# Side-chain chemistry of a nanobody against a granule-associated protein

A helical surface rich in alanine and glycine offers a binder few large side chains to grip and few partners for side-chain hydrogen bonds. The site on the poly(hydroxyalkanoate) granule-associated protein from Hyphomicrobiales posed this problem, with small residues lying among leucines, isoleucine and methionine, alongside several lysines and a glutamate. A nanobody directed at it was mutated stepwise, each variant being built from the running best and compared with it. All structures and binding effects were computed rather than measured, and they may be mistaken.

Target sequence: MAARFTKLQNAIGKGLKDMAVKAAIEQIDYWDEQLKGVEVSGTKGIVTDLHSLKAKLQASEPDGEAVKKLLDDLGAKTARLAGRVDDEKLGATLKDVGEGLEKSA

Starting nanobody: QVQLVESGGGLVQPGGSLRLSCAASGRTDDFVDRYVTAWFRQAPGQGLEAVATILGFGTRAYYADSVKGRFTISRDNSKNTLYLQMNSLRAEDTAVYYCAAASLRNLNDGYWGQGTLVTVSS

The predicted pose of the binder on its target:
């Protein structure tokens, strides 16, 4: 009984982690596409950090502390830039990125 | 901590519908907005299959190919509840269904319930 529950718990945990990573990467790719060609100062730094975050999440054993730092850095950068842009759609995208990345348990 | 409790399973005929619920309790501040949430299932004698997921910082839902167009994952933040609407049910959907959640910031420490059984049979 205990060994079977442990295997099921590990399988659910692994599956949840894999789905979360896959979904995060797809969300990052979406944001990267939305920021493509944007010529606003600060945008390249956000794109660079999104690419770094994707790379960290794609590692076979993601470094949780590195992921946390990138999420925090991205949240701060997107929030700061969102307050400076006139384009309503871009501002909303940056706010969406920042708020989503800063939320955690 | 967060506790997840699934409900809504039961016996249903092929072609029928069921709605599964996953109620969150404990520390649930913005549960559905802060957590990646998902439904998994395990059919008798089979491995665990990821069925549907919602990423907490996005609104996109992701589905297994086997359930696309038939199942819909949704959430109600005011009730801290995740749902799985299952339509056009088939015998192959027979499984124990588990609700699960994790924060992207702490992917190794997830939460999941004890499961709810769905039986699709004539």

Residues were numbered sequentially along each chain, without an antibody numbering scheme. In the starting model, the binder's framework residues Phe40, Leu48, Tyr98 and Trp112 covered the target helix between Leu8 and Met19. The three binding loops added to this: CDR1 reached target Lys103, CDR2 lay around Ala23 and Glu26, and CDR3 touched Leu16, Lys17 and Leu71.

## Tyr62 to His and Leu104 to Ile

Mutating the binder's Tyr62 to His in CDR2 and Leu104 to Ile in CDR3 left predicted affinity about the same. Histidine preserved tyrosine's packing against target Ala23 and Glu26 and its hydrogen bond to Glu26. Isoleucine still met target Leu71 but exchanged Ala24 for Ala20. Both replacements apparently did similar work, and the starting design remained the running best.

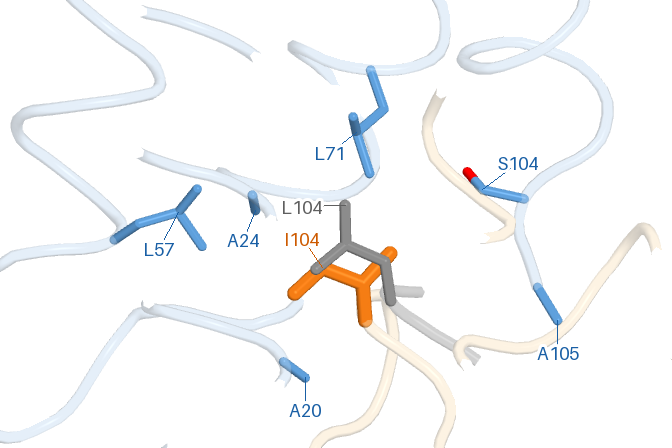
Leu104 to Ile near target Ala20, Ala24 and Leu71, with the old side chain gray, the new one orange and target residues blue. These views use one predicted model apiece and draw its polar contacts as dashes; the text follows the consensus of the predictions, so the two can differ.

## Arg34 to Tyr

The CDR1 mutation Arg34 to Tyr ranked level with the running best and was not kept. Arginine had rested against target Lys103 and Ser104, whereas tyrosine found no lasting partner. Binder Arg105 also lost its salt bridge to target Asp72, suggesting that these interactions contributed little.

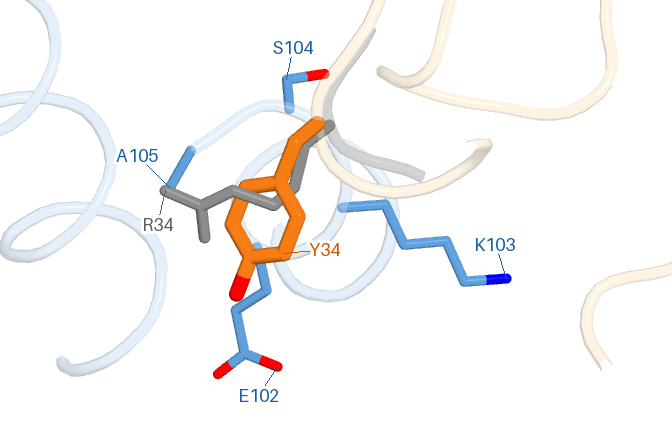
Arg34 to Tyr near target Lys103 and Ser104, with the old binder superimposed on the new pose.

## Leu55 to Arg

Changing Leu55 to Arg in CDR2 was expected neither to help nor to hurt. Leucine had covered target Ala23 and Ala24. Arginine retained Ala23 and formed a salt bridge with Glu26, but also approached the positive Lys22, so repulsion and lost packing may have offset the attraction. Leucine stayed.

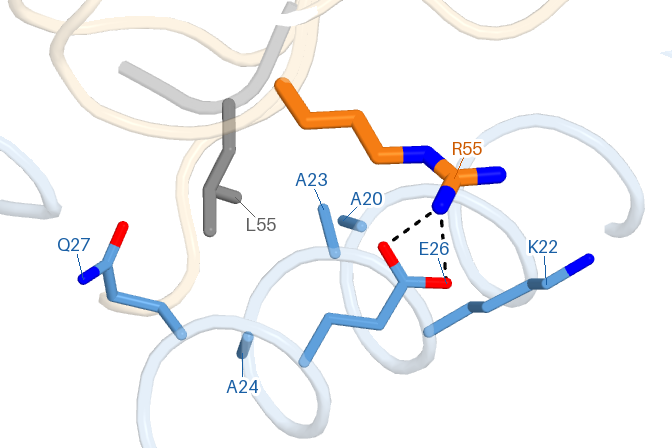
Leu55 to Arg beside target Lys22, Ala23, Ala24 and Glu26.

## Leu107 to Ser

Predicted affinity was essentially unchanged by Leu107 to Ser in CDR3. Leucine had lain against target Lys17, which the shorter serine only grazed. Elsewhere, binder Arg60 gained contact with target Tyr30 while binder Leu104 left target Leu71, so gains and losses may have balanced. The mutation was set aside.

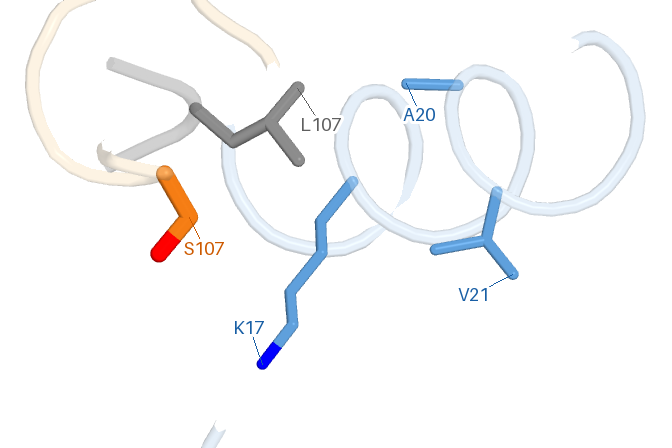
Leu107 to Ser near target Lys17, Ala20 and Val21.

## Ala100 to Phe and Ala102 to Glu

Together, Ala100 to Phe and Ala102 to Glu in CDR3 were predicted to impair binding severely. Both alanines had sat against target Leu16, and the variant could not be placed reliably on the target. A bulky ring may have crowded this leucine, or a carboxylate may have been costly to bury beside it. The effects could not be separated, and both mutations were discarded.

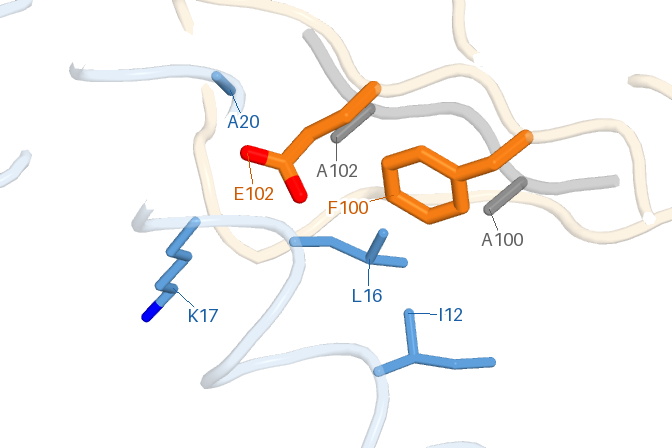
Ala100 to Phe and Ala102 to Glu near target Ile12, Leu16, Lys17 and Ala20.

## Ala102 to Val

On its own, Ala102 to Val was predicted to stabilize the complex, and this variant became the running best. Like alanine, valine contacted target Leu16, and its additional carbons probably filled the space beside that nonpolar side chain more fully. The wider interface also shifted: binder Arg60 met target Tyr30, while binder Phe40 and Leu104 lost target Met19 and Leu71, respectively.

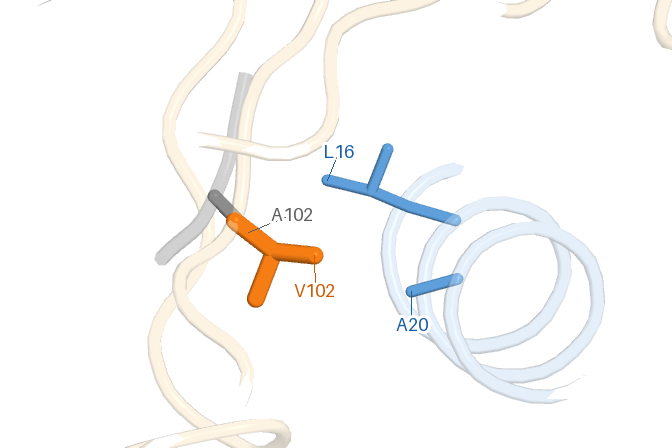
Ala102 to Val beside target Leu16 and Ala20.

## Tyr35 to Arg and Gly110 to Tyr

Combining Tyr35 to Arg in CDR1 with Gly110 to Tyr in CDR3 gave higher predicted affinity, and both were carried forward with Val102. Neither residue at position 35 held a persistent target contact. Gly110 had only brushed target Leu16, whereas tyrosine lay across Gln9, Gly13 and Leu16 and hydrogen-bonded to the Gln9 backbone. Binder Trp112 additionally reached target Leu8.

A helical glycine such as target Gly13 leaves room for a ring to approach the backbone. This made Tyr110 a plausible source of the gain, although no variant isolated it.

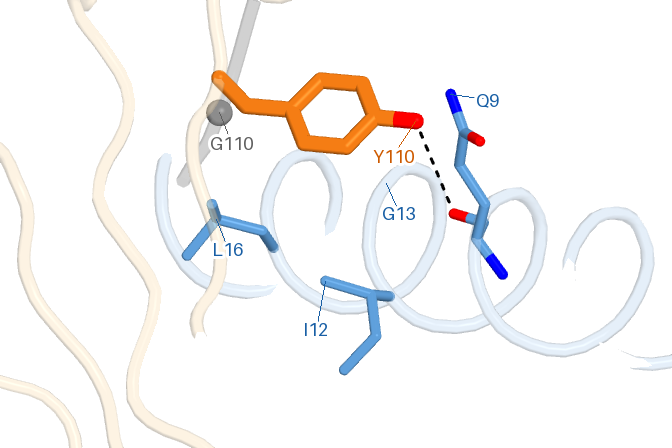
Gly110 to Tyr near target Gln9, Ile12, Gly13 and Leu16.

## Arg35 to Ser and Val36 to Phe

The CDR1 pair Arg35 to Ser and Val36 to Phe ranked lower and was dropped. Position 35 remained without a stable partner. Valine had touched only target Ala20, while phenylalanine also reached Leu16, Met19 and Ala23, and binder Tyr62 lost its contact with Ala23. The broader contact thus brought no net benefit. The ring may have disturbed neighboring packing, or removing arginine may have carried its own cost.

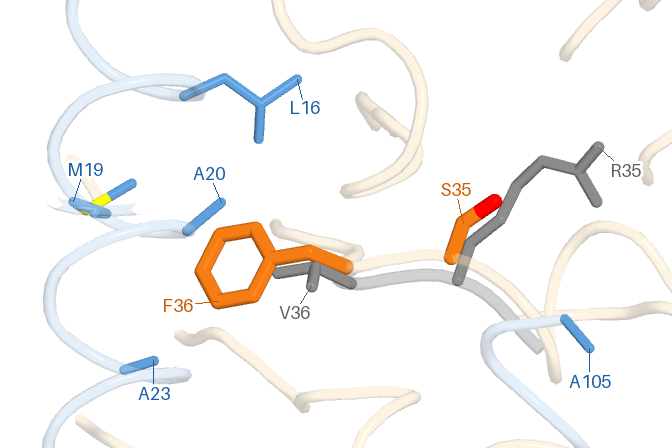
Val36 to Phe and Arg35 to Ser with target Leu16, Met19, Ala20 and Ala23.

## Ala100 to Arg and Tyr110 to His

Introducing Ala100 to Arg with Tyr110 to His was predicted to destabilize the complex greatly, and neither was retained. The original residues had both contacted target Leu16, with tyrosine also covering Gln9 and Gly13, but the variant yielded no dependable binding geometry. As with phenylalanine earlier, a large residue at position 100 may not have fitted, although losing tyrosine could also have mattered.

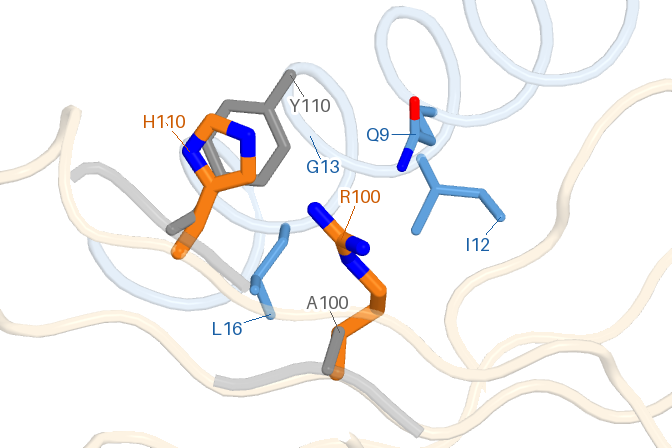
Ala100 to Arg and Tyr110 to His near target Gln9, Ile12, Gly13 and Leu16.

## Asp33 to Glu

Lengthening Asp33 to Glu in CDR1 made no appreciable difference to predicted binding. Both acids formed a salt bridge with target Lys103, and glutamate added some packing against it. The flexible lysine seemed to accommodate either length, and aspartate was retained.

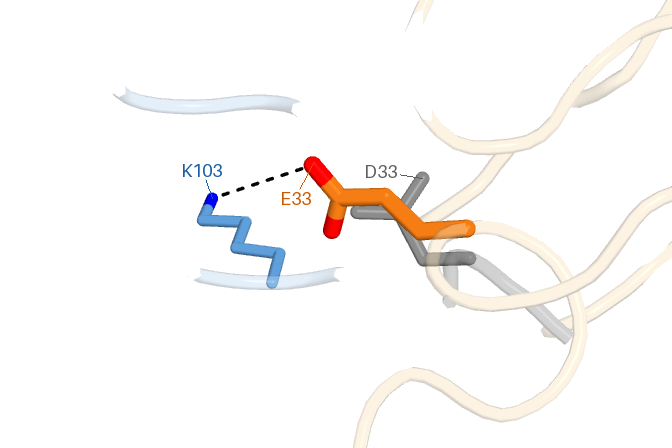
Asp33 to Glu beside target Lys103.

## Leu107 to Asp

The mutation Leu107 to Asp was expected to hurt binding badly and was rejected. Leucine had leaned on target Lys17, but with aspartate no trustworthy complex emerged, despite the opposite charges. Lysine offers a hydrocarbon stem as well as a charged tip, and a short carboxylate near that stem might shed water without gaining a salt bridge. Lost packing alone was an insufficient explanation, since serine had been tolerated in the starting design.

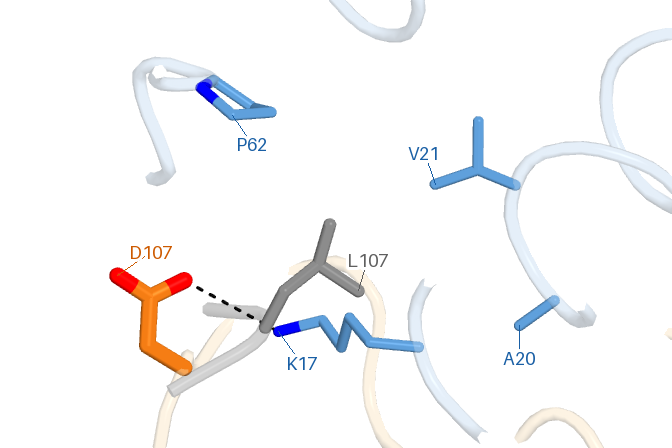
Leu107 to Asp near target Lys17, Ala20, Val21 and Pro62.

## Gly56 to Ala

With Gly56 to Ala in CDR2, the ranking hardly moved, and glycine stayed. Glycine had skimmed target Gly100, and alanine made similarly faint contact with Gly100 and Ser104. The added methyl group apparently neither filled a cavity nor caused crowding.

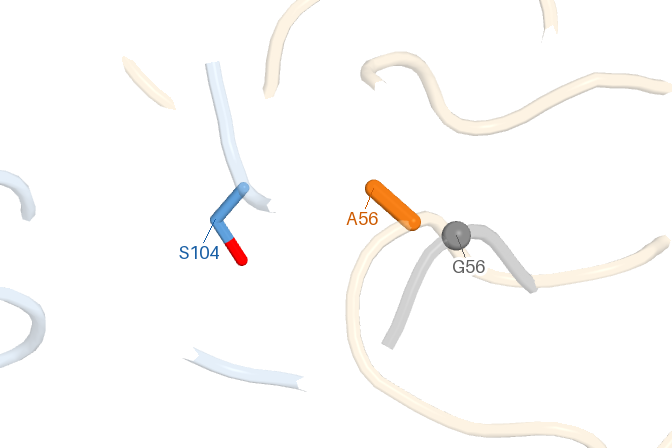
Gly56 to Ala near target Ser104.

## Gly58 to Thr

Nearby, Gly58 to Thr was predicted to be neutral. Threonine settled against target Gln27, where glycine had made only glancing contact with Gln27 and Trp31. This added packing seemed to be worth little, and it was not carried forward.

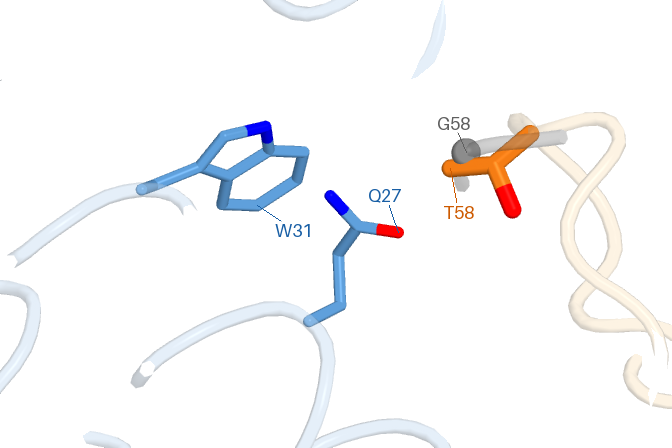
Gly58 to Thr beside target Gln27 and Trp31.

## Arg34 to Trp and Arg35 to Phe

Predicted affinity was lower when Arg34 to Trp accompanied Arg35 to Phe, so both arginines stayed. Arg34 had contacted target Lys103 and shared a backbone hydrogen bond with Ala105, whereas tryptophan scarcely reached Lys103. Position 35 had no steady partner before or after, and binder Leu55 lost target Gln27. Since tyrosine had been tolerated at position 34, an aromatic residue there was not a sufficient explanation. Tryptophan's greater bulk or an indirect role for Arg35 remained possible.

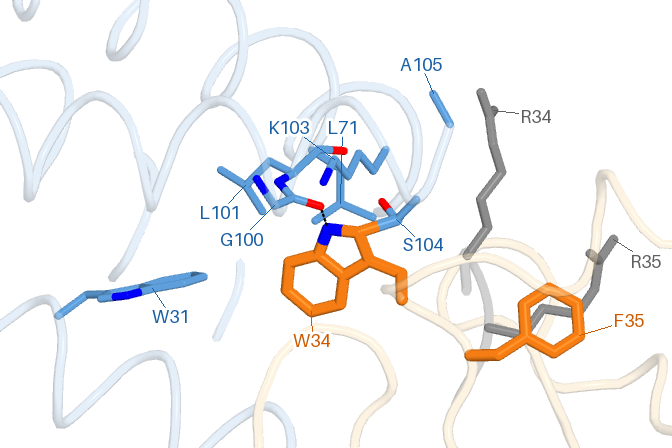
Arg34 to Trp and Arg35 to Phe with target Lys103, Ser104 and Ala105.

## Arg105 to Met

The CDR3 mutation Arg105 to Met left the complex about as stable in the predictions and was not adopted. Methionine maintained packing with target Lys68, Leu71 and Ala105, but gave up the salt bridge to Asp72 and hydrogen bonds to the backbone of Ser104 and Ala105. It also removed a positive charge close to Lys68, which may have compensated.

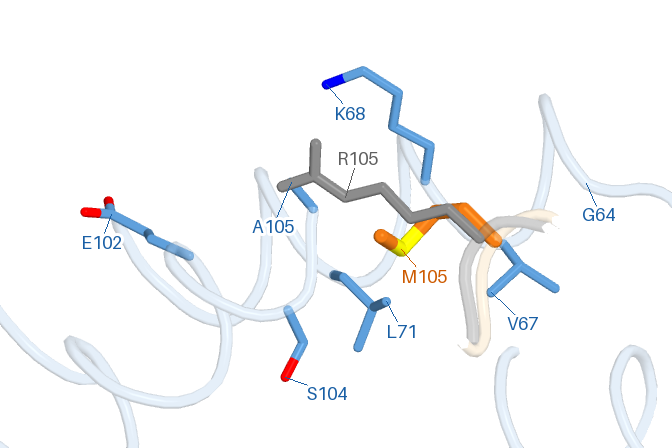
Arg105 to Met near target Lys68, Leu71, Ser104 and Ala105.

## Leu107 to Asn

The variant carrying Leu107 to Asn ranked far lower, and leucine again stayed. Asparagine made only marginal contact with target Lys17. Losses extended into the framework, where binder Leu48 and Tyr98 parted from target Ala11 and Leu8, and binder Arg105 lost its hydrogen bond to target Ser104.

Because asparagine is neutral, charge alone could not account for this position's sensitivity. Asparagine and aspartate share a branched polar shape that may have fitted poorly, or the mutations adopted since the serine variant may have made leucine more important. The contacts did not settle the question.

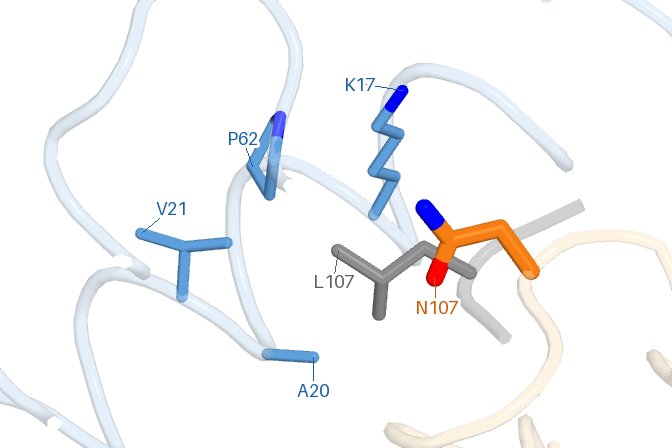
Leu107 to Asn near target Lys17, Ala20, Val21 and Pro62.

## Arg60 to Pro

In CDR2, Arg60 to Pro was predicted to improve binding and gave a new running best. Arginine had lightly touched target Glu26, Gln27 and Tyr30, while proline had no consistent contact. Binder Phe57 lost target Trp31, and binder Arg105 lost its salt bridge to Asp72 and hydrogen bond to Ser104. These changes did not explain the gain, although proline restricts the backbone and might have favored a suitable loop shape.

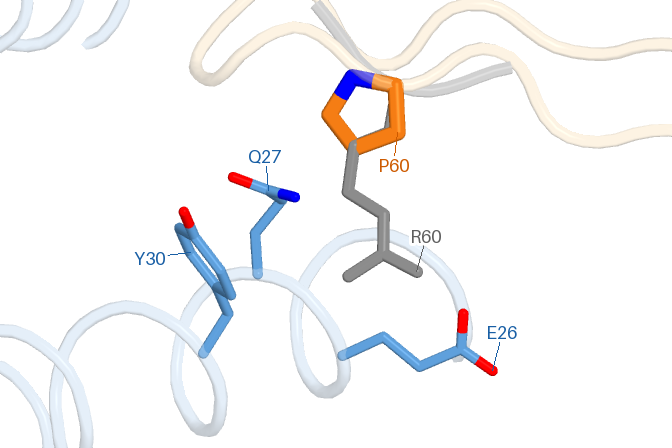
Arg60 to Pro near target Glu26, Gln27 and Tyr30.

## The resulting design and the target's preferences

The best design overall combined Tyr35 to Arg, Arg60 to Pro, Ala102 to Val and Gly110 to Tyr. It ranked far higher than the starting nanobody, and its interface was predicted with confidence.

Final nanobody: QVQLVESGGGLVQPGGSLRLSCAASGRTDDFVDRRVTAWFRQAPGQGLEAVATILGFGTPAYYADSVKGRFTISRDNSKNTLYLQMNSLRAEDTAVYYCAAVSLRNLNDYYWGQGTLVTVSS

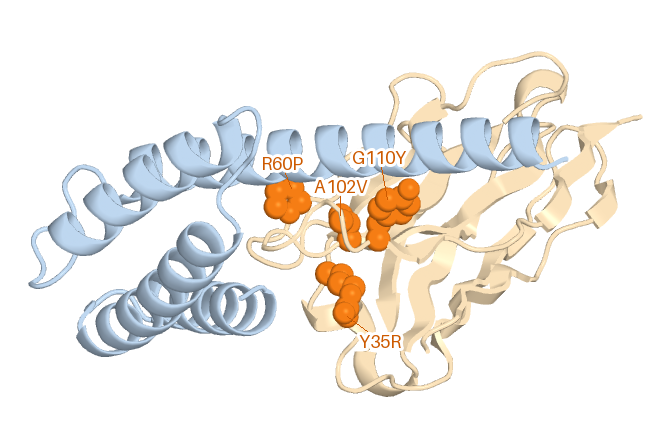
The final complex, with the target pale blue, the binder pale orange and side chains that differ from the start as orange spheres.

The predictions favored a closely fitted, largely nonpolar surface along the target helix bearing Ile12 and Leu16. Binder Phe40, Leu48, Tyr98 and Trp112 supplied framework packing, though none was varied. Beside target Leu16, the preferred binder residues were a small alanine at 100 and a modestly larger valine at 102. Tyrosine at 110, covering target Gly13, was favored together with arginine at 35, as were leucine at 107 against target Lys17 and proline at 60.

Other contacts appeared more permissive, accepting either acid at binder position 33, leucine or arginine at 55, and arginine or methionine at 105. The predictions argued against aspartate or asparagine at 107. On the weaker evidence of paired mutations, they also disfavored large residues at 100, glutamate at 102, phenylalanine at 36, and aromatic replacement of both Arg34 and Arg35.